# Reading a nanobody interface with a GAF domain-containing protein

The target is a GAF domain-containing protein from a Planctomycetota bacterium.

Target sequence: MILQANLPTYHAVEQFVLSTLCEAERLDTGSTPMFAMPLTRSGQVCGLLFEIQGPRRLRKQAVWTPEENRILFYDASGRRYLEARLSQGPGVSELRQRLGASTNAA

Starting nanobody, numbered sequentially along the chain: QVQLQESGGGLVQAGGSLRLSCAASGYAISLLLSGWYRQAPGKEREFVAAIFRDGLILYADSVKGRFTISRDNAKNTVYLQMNSLKPEDTAVYYCAALRLYEDGKEYWGQGTQVTVSS

Modelled complex:
Amino acid sequence: MILQANLPTYHAVEQFVLSTLCEAERLDTGSTPMFAMPLTRSGQVCGLLFEIQGPRRLRKQAVWTPEENRILFYDASGRRYLEARLSQGPGVSELRQRLGASTNAA
Amino acid sequence: QVQLQESGGGLVQAGGSLRLSCAASGYAISLLLSGWYRQAPGKEREFVAAIFRDGLILYADSVKGRFTISRDNAKNTVYLQMNSLKPEDTAVYYCAALRLYEDGKEYWGQGTQVTVSS
């Protein structure tokens, strides 16, 4: 199933991913921790992997690739069940800057 | 087992309004990611609108501000209110649902024709 979403900021992307992953597990977004991990290609960040752990210790994942303006959603068996195409989304340069700012916050 | 039945399509003049209905059976609509898609002759099927189980709503940019998706859980029905219709909105409109929690299976209605005349 393919959706269209307008997610102009990192926070909008993060909240959309959390809501969508929690929907698949009937989880509350306010109490469900989500982890974000950089994806790299040729030594450079090209996207994020988001992950939540479901109530049966099943992991749900989403992959955001800013250069492709899409987010792909996978079930615990690795099957893709949803694609969101972004009509607007942050660029890869904005993502790289945000991740650098996070590591500098010590 | 999940069945979707569209109704409410027809012929309407530009600037007019039409309301599509999608009645679900075999499963509670409140547990589905539901949406509307459309396909004009010679074009790919395109996303129109979706409503998530938790009430999050998405619209395609081409229909935002003119179309409204809604859901009535008591009637097990999802709606598409289409206002300010344009000839470019002419298409077969499909109801679709995704059963995310169980198997992630997609379900599609048969389609209903919407024709917008000048």
């Amino acid at each position: 199933m393919i959706l269209q979403a307008n997610l102009p900021t990192y926070h909008a992307v993060e909240q959309f991913v959390l809501s969508t992953l929690c929907e698949a597990e009937r989880l509350d977004t306010g109490s469900t921790p989500m982890f974000a991990m950089p994806l790299t290609r040729s030594g450079q960040v090209c996207g994020l992997l988001f992950e939540i752990q479901g109530p049966r210790r099943l992991r749900k994942q989403a992959v955001w690739t800013p250069e492709e303006n899409r987010i792909l959603f996978y079930d615990a068996s690795g099957r893709r069940y949803l694609e969101a195409r972004l009509s607007q989304g942050p660029g890869v340069s904005e993502l790289r800057q945000r991740l650098g700012a996070s590591t500098n916050a010590a | 087992q999940v069945q979707l039945q569209e109704s409410g399509g027809g012929l309407v003049q530009a600037g007019g309004s039409l309301r599509l209905s999608c009645a679900a059976s075999g499963y509670a609509i409140s547990l589905l990611l539901s949406g509307w898609y459309r396909q004009a002759p010679g074009k790919e099927r395109e996303f129109v609108a979706a409503i998530f189980r938790d009430g999050l709503i998405l619209y395609a940019d081409s229909v935002k501000g003119r179309f409204t998706i809604s859901r009535d859980n008591a009637k097990n029905t999802v709606y598409l209110q289409m206002n300010s219709l344009k000839p470019e909105d002419t298409a077969v409109y499909y109801c679709a649902a995704l059963r995310l929690y169980e198997d992630g299976k997609e379900y599609w209605g048969q389609g209903t024709q919407v024709t917008v005349s000048s």

All structures and binding effects here are computed estimates, and only experiments could confirm them.

## The binder's CDR2 and CDR3

How would predicted binding shift if the starting binder, the first parent sequence, took on R53Y/L58V/A96W?

Result: It would likely weaken greatly. In the parent's CDR2, Arg53 hydrogen-bonds to target Glu23 and Leu58 rests on target Leu3 and Phe16, while Ala96 in CDR3 just grazes target Met1. The variant has no reliable modelled position on the target. A shorter valine or a bulky tryptophan could spoil the fit, but this variant cannot single out a cause.

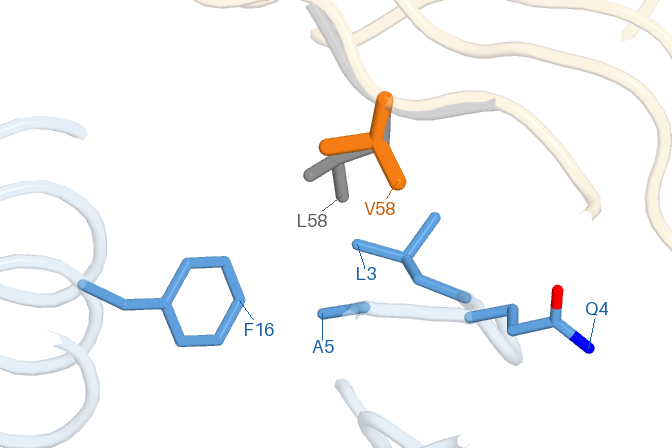
L58V, laid onto the parent's pose near target Leu3 and Phe16, with the old side chain gray, the new one orange and target residues blue. Here and below, any dashes link polar atoms that lie close in one sampled model; the description keeps to bonds found in a majority of the models.

Does L100N improve the binder's predicted affinity?

Result: No, it holds steady, and the parent stays. Leu100 in CDR3 lies against target Glu23, Ala24 and Tyr81, and asparagine keeps the last two. Binder Asp54 loses a backbone hydrogen bond to Glu23, but also its unfavorable closeness to that acid. The site seems to tolerate a polar side chain of similar size.

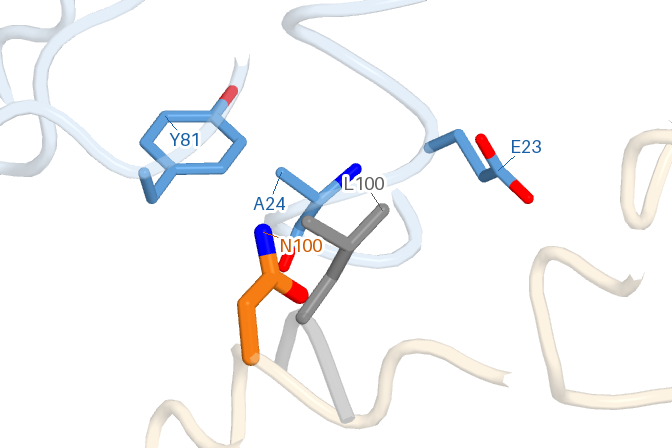
L100N beside target Glu23, Ala24 and Tyr81.

Is predicted binding preserved, improved or reduced following A50Y/A97F/Y101F?

Result: Sharply reduced. Binder Ala50 and Ala97 only brush target Leu3 and Met1, respectively, while Tyr101 leans on target Glu25 and Arg26. The variant yields no dependable pose. Rings may not fit where the alanines sit, though no replacement is isolated here.

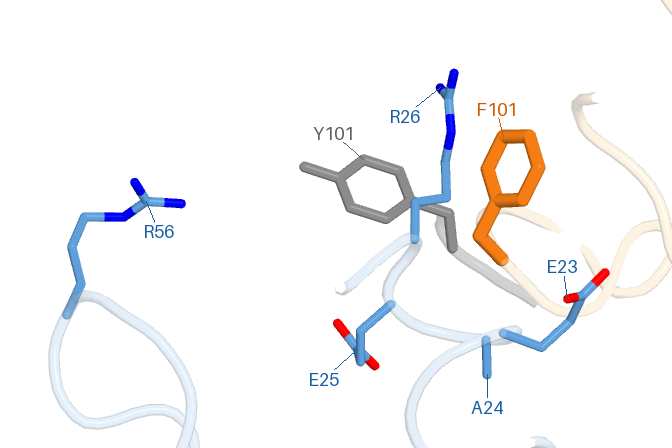
Y101F near target Ala24, Glu25 and Arg26.

## CDR1 and its neighboring loops

Had the binder carried L33Y/F52S/L100H, would it be expected to hold the target more firmly?

Result: No, far less firmly. In the parent, Leu33 of CDR1 meets target Leu82, Phe52 of CDR2 covers target Leu3, Thr20 and Glu23, and Leu100 lies by target Tyr81. All three nonpolar side chains become more polar at once, and the variant cannot be placed with confidence.

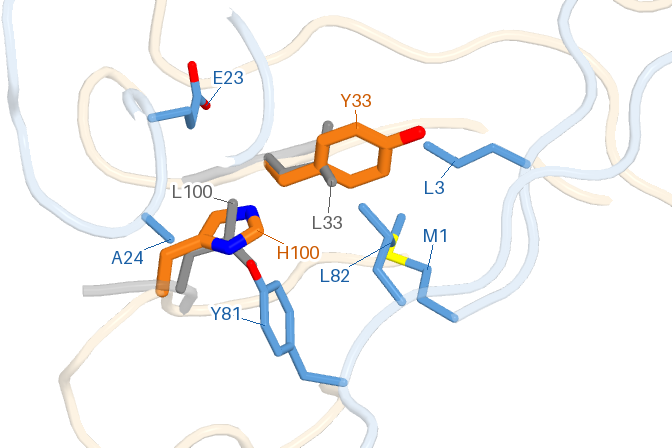
L33Y and L100H, laid onto the parent's pose near target Leu3, Tyr81 and Leu82.

Does L33Y alone compromise predicted binding relative to the parent sequence?

Result: Yes, severely. The leucine pairing with target Leu82 gives way to an uncertain pose. Tyrosine is plausibly too large or too polar for this spot, and this replacement could suffice to explain the previous variant's loss.

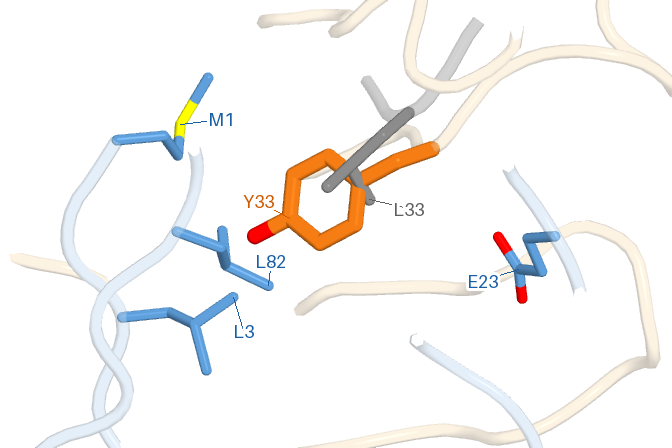
L33Y near target Met1, Leu3 and Leu82.

How would binding shift if the binder took on R53D?

Result: It would likely weaken. Binder Arg53 lies along target Glu23 and Arg26, despite sharing the latter's charge. Aspartate keeps a backbone hydrogen bond to Glu23, but loses the bond to that residue's backbone and the packing on Arg26. It also puts a negative charge beside Glu23, and binder Phe52 slips off target Thr20. Short reach and repulsion probably both count.

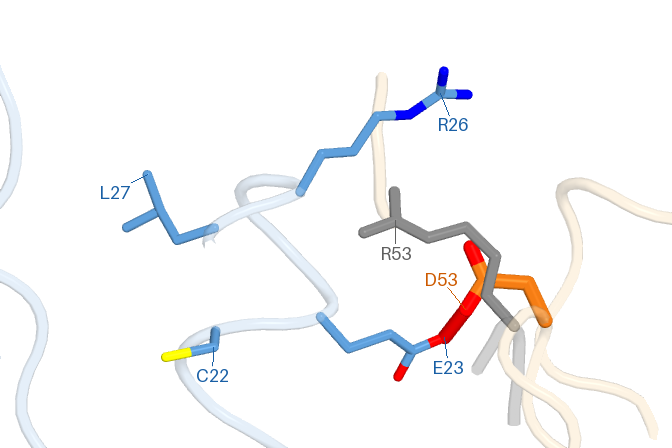
R53D beside target Glu23 and Arg26.

Does L33S improve predicted affinity?

Result: No, it drops steeply. Serine is too small and polar to reproduce leucine's contact with target Leu82, and no trustworthy pose emerges. With both a larger and a smaller side chain faring badly, binder position 33 appears to need a medium, nonpolar one.

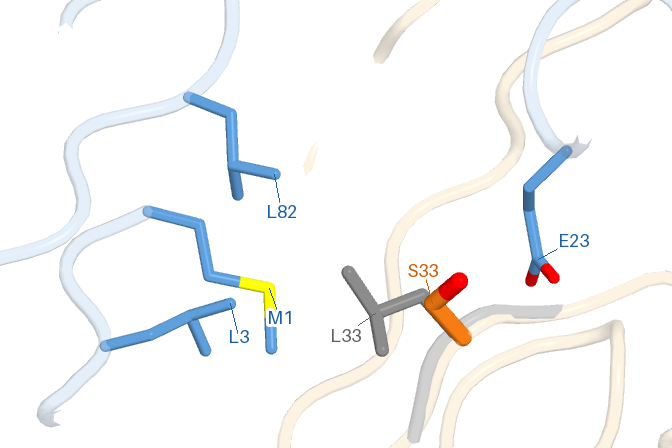
L33S, laid onto the parent's pose near target Met1, Leu3 and Leu82.

## The loops around target Glu23

Is predicted binding preserved, improved or reduced following R53S/D54S/D103I?

Result: Reduced. Both serines hydrogen-bond to target Glu23, and the repulsion from binder Asp54 disappears. However, position 53 no longer packs against target Glu23 or Arg26, and binder Leu100 loses Glu23. In CDR3, Ile103 lacks the backbone hydrogen bond that Asp103 makes to target Arg79. The new polar contacts apparently do not repay these combined losses.

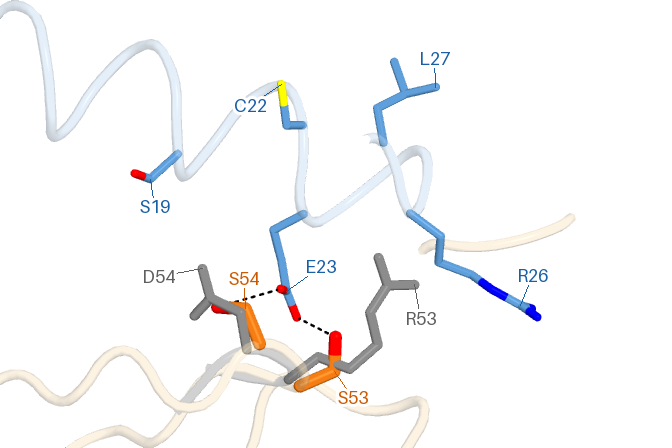
R53S and D54S around target Ser19, Glu23 and Arg26.

Had the binder carried only Y101F, would it be expected to hold on more firmly?

Result: No, about as firmly as before, so the parent stays. Phenylalanine rests on target Glu25 and Arg26 just as tyrosine does, suggesting that the hydroxyl is dispensable. This points to the alanine replacements as the likelier trouble in A50Y/A97F/Y101F.

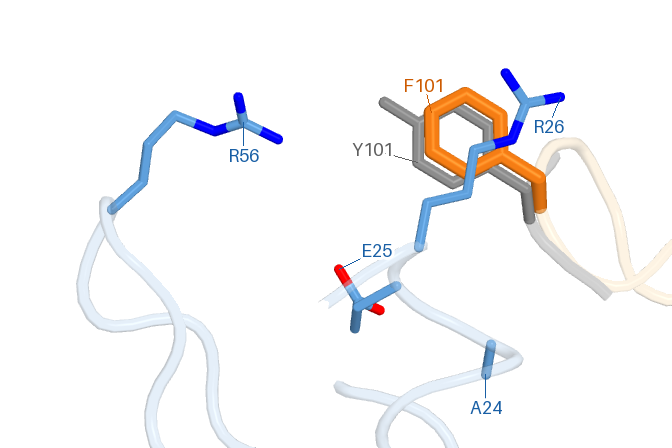
Y101F beside target Glu25 and Arg26.

Does F52N/D54G/L56I compromise predicted binding?

Result: Yes, it does. In CDR2, Asn52 hydrogen-bonds to target Glu23 but gives up the ring's contacts with target Leu3 and Thr20. Gly54 makes no lasting contact, and Ile56 only skims target Ser19, whereas Leu56 rests on target Phe16. Binder Leu100 also loses Glu23. Reduced nonpolar coverage is a plausible shared cause.

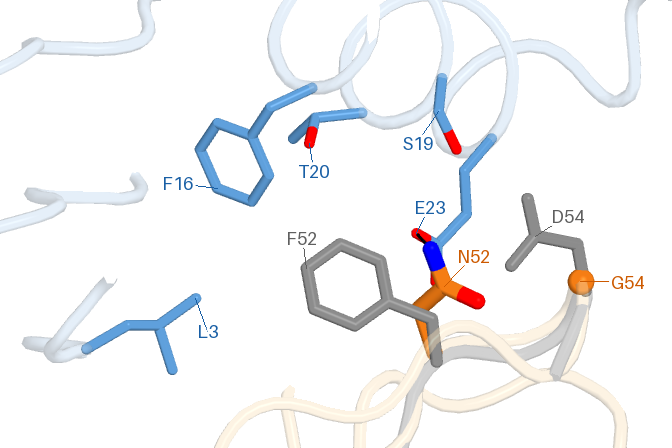
F52N and D54G near target Leu3, Thr20 and Glu23.

How would binding shift if the binder took on R53Y alone?

Result: It would probably not shift, and the parent stays. Tyrosine retains the backbone hydrogen bond to target Glu23 and the packing on Glu23 and Arg26. It loses arginine's bond to the Glu23 backbone but removes the repulsion with Arg26. Beside the aspartate and serine variants, this suggests that size matters more than positive charge here. It also shifts suspicion in the first variant toward L58V or A96W.

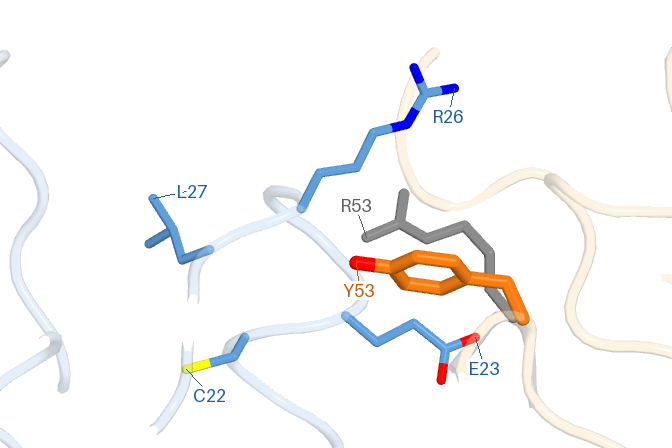
R53Y against target Glu23 and Arg26.

Does F52N alone improve predicted affinity?

Result: No, it drops. Asparagine touches only target Glu23, abandoning Leu3 and Thr20, and binder Asp54 moves away from Glu23. A small amide seems a poor substitute for a ring that spans the target's first strand and adjacent helix.

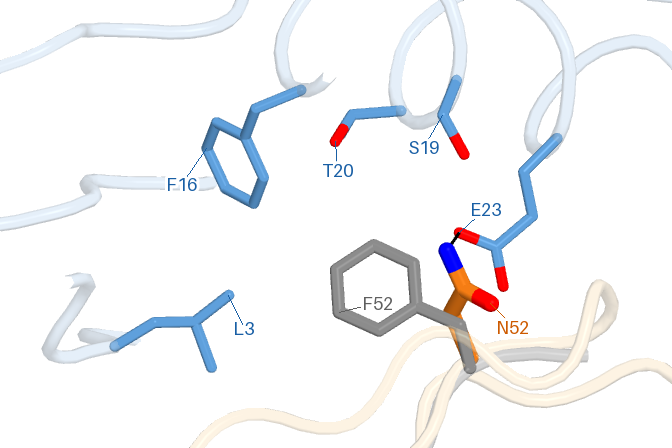
F52N near target Leu3, Thr20 and Glu23.

Is predicted binding preserved, improved or reduced following L56R?

Result: Greatly improved, and this variant becomes the parent sequence. Binder Leu56 rests only on target Phe16. Arginine instead runs along the target's helix, lying on Ser19, hydrogen-bonding to Thr20 and forming a salt bridge with Glu23. Binder Phe52 trades Thr20 for Phe16, keeping that ring covered. The gain probably comes from a long, positive side chain complementing a polar, acidic patch.

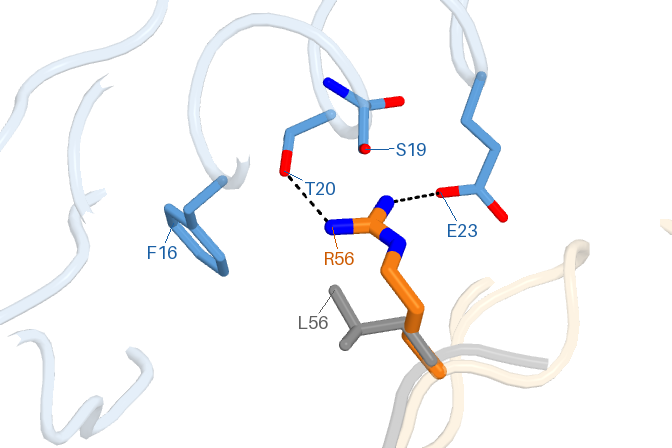
L56R among target Phe16, Ser19, Thr20 and Glu23.

## Across the three binding loops

Had this parent carried L31S/D54S/L100M, would it be expected to hold on more firmly?

Result: No, about as firmly, so none of these is kept. Ser31 in CDR1 drops a faint contact with target Arg26, Ser54 swaps repulsion for a hydrogen bond with target Glu23, and Met100 keeps leucine's contacts with target Ala24 and Tyr81. Binder Asp61 gains a bond to target Asn6, while binder Phe52, Arg53 and Leu58 lose packing on target Phe16, Glu23 and Ala5, respectively. These changes may cancel.

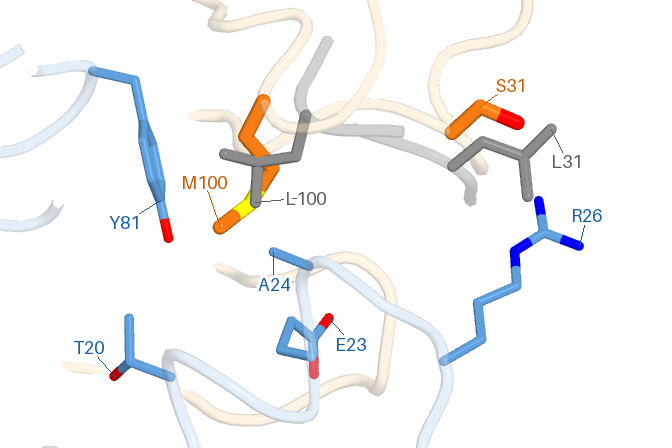
L100M and L31S near target Ala24, Arg26 and Tyr81.

Does I29V/L100M/G104P compromise predicted binding?

Result: No, it is an improvement, and all three replacements enter the parent sequence. In CDR3, Gly104 hardly reaches target Arg79, whereas proline sits against target Asp75 and Tyr81 and may stiffen the loop. Met100 keeps target Ala24 and Tyr81, adding packing on Glu23 and a backbone hydrogen bond to Lys60. Binder position 29 has no stable contact either way. The gain comes despite lost hydrogen bonds from binder Asp54 to target Glu23 and binder Asp61 to target Ser87. The CDR3 pair is the likely source, but neither replacement is tested alone.

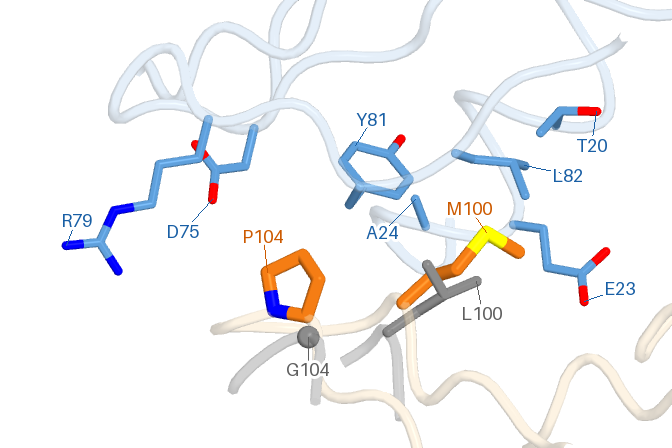
L100M and G104P near target Glu23, Ala24, Asp75 and Tyr81.

How would binding shift if the binder took on F52Y?

Result: It would likely weaken greatly. Tyrosine keeps target Leu3 and Glu23 but leaves Phe16 and hydrogen-bonds to Thr20. Binder Arg56 loses its own bond to Thr20 and gains one to the backbone of target Ser19. Binder Leu58 loses target Ala5, while binder Asp61 regains target Ser87. The hydroxyl may compete with Arg56 and disturb nonpolar packing, though the contacts do not fully explain so large a loss.

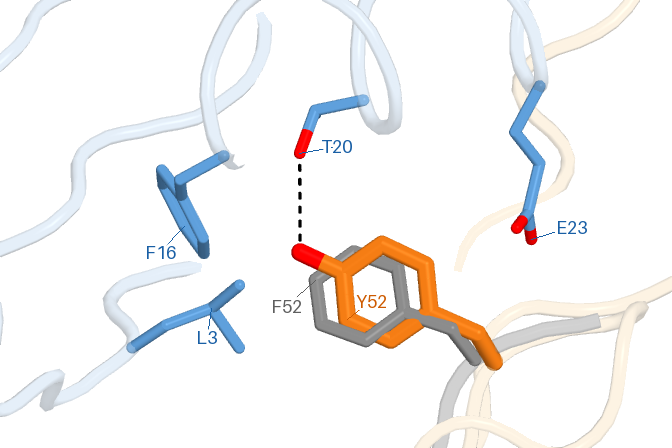
F52Y among target Leu3, Phe16, Thr20 and Glu23.

Does L31S/E102G/D103I improve predicted affinity?

Result: No, it holds steady, and the parent stays. Binder position 31 brushes target Arg26 either way. Glu102 grazes target Ala24 and Lys60, and glycine keeps only the latter. Position 103 has no persistent contact in this parent or the variant. These peripheral side chains seem to contribute little.

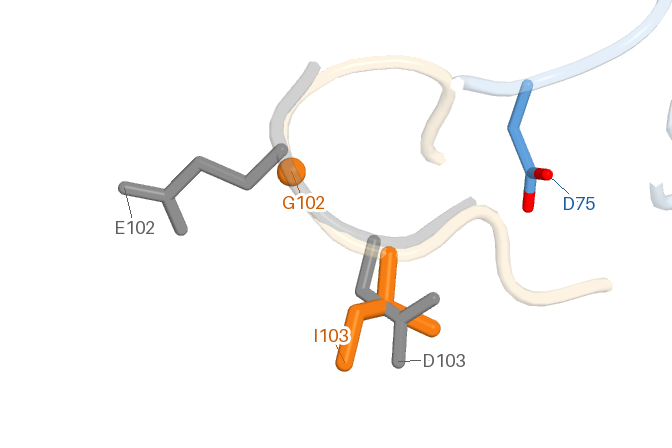
E102G and D103I near target Asp75.

## The complete interface

The best design carries I29V/L56R/L100M/G104P. It has a confidently modelled interface and is predicted to bind much better than the starting nanobody.

Final sequence: QVQLQESGGGLVQAGGSLRLSCAASGYAVSLLLSGWYRQAPGKEREFVAAIFRDGRILYADSVKGRFTISRDNAKNTVYLQMNSLKPEDTAVYYCAALRMYEDPKEYWGQGTQVTVSS

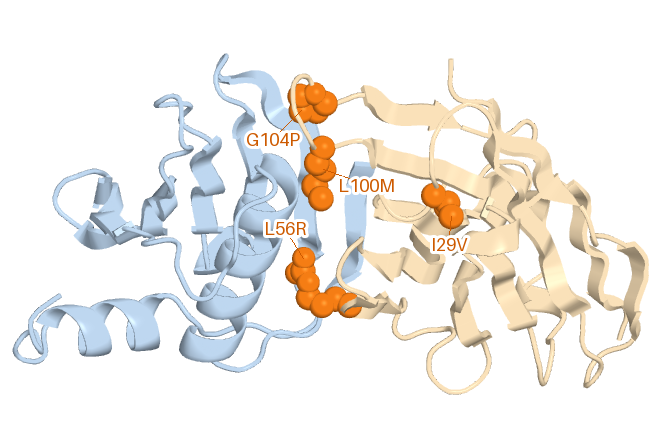
The final complex, with the target pale blue, the binder pale orange and side chains that differ from the start as orange spheres.

The predictions favor nonpolar coverage of target Met1, Leu3, Phe16 and Leu82, supplied by binder Leu33, Phe52, Leu58 and Leu98. Binder Tyr37, Phe47, Asp61 and Glu106 also engage the target's first strand, though they are never varied.

On the target's helix, the predictions favor arginine at binder position 56, reaching Thr20 and Glu23. Near target Arg26, they favor a large side chain at 53, either arginine or tyrosine, and accept either phenylalanine or tyrosine at 101. Around target Tyr81, they favor Met100 together with Pro104. Binder positions 31, 102 and 103 appear forgiving.

The predictions argue against tyrosine or serine at binder position 33, asparagine or tyrosine at 52, and aspartate at 53. More tentatively, they warn against rings in place of binder Ala50, Ala96 and Ala97. Throughout, a new hydrogen bond is not expected to help much when it costs established packing.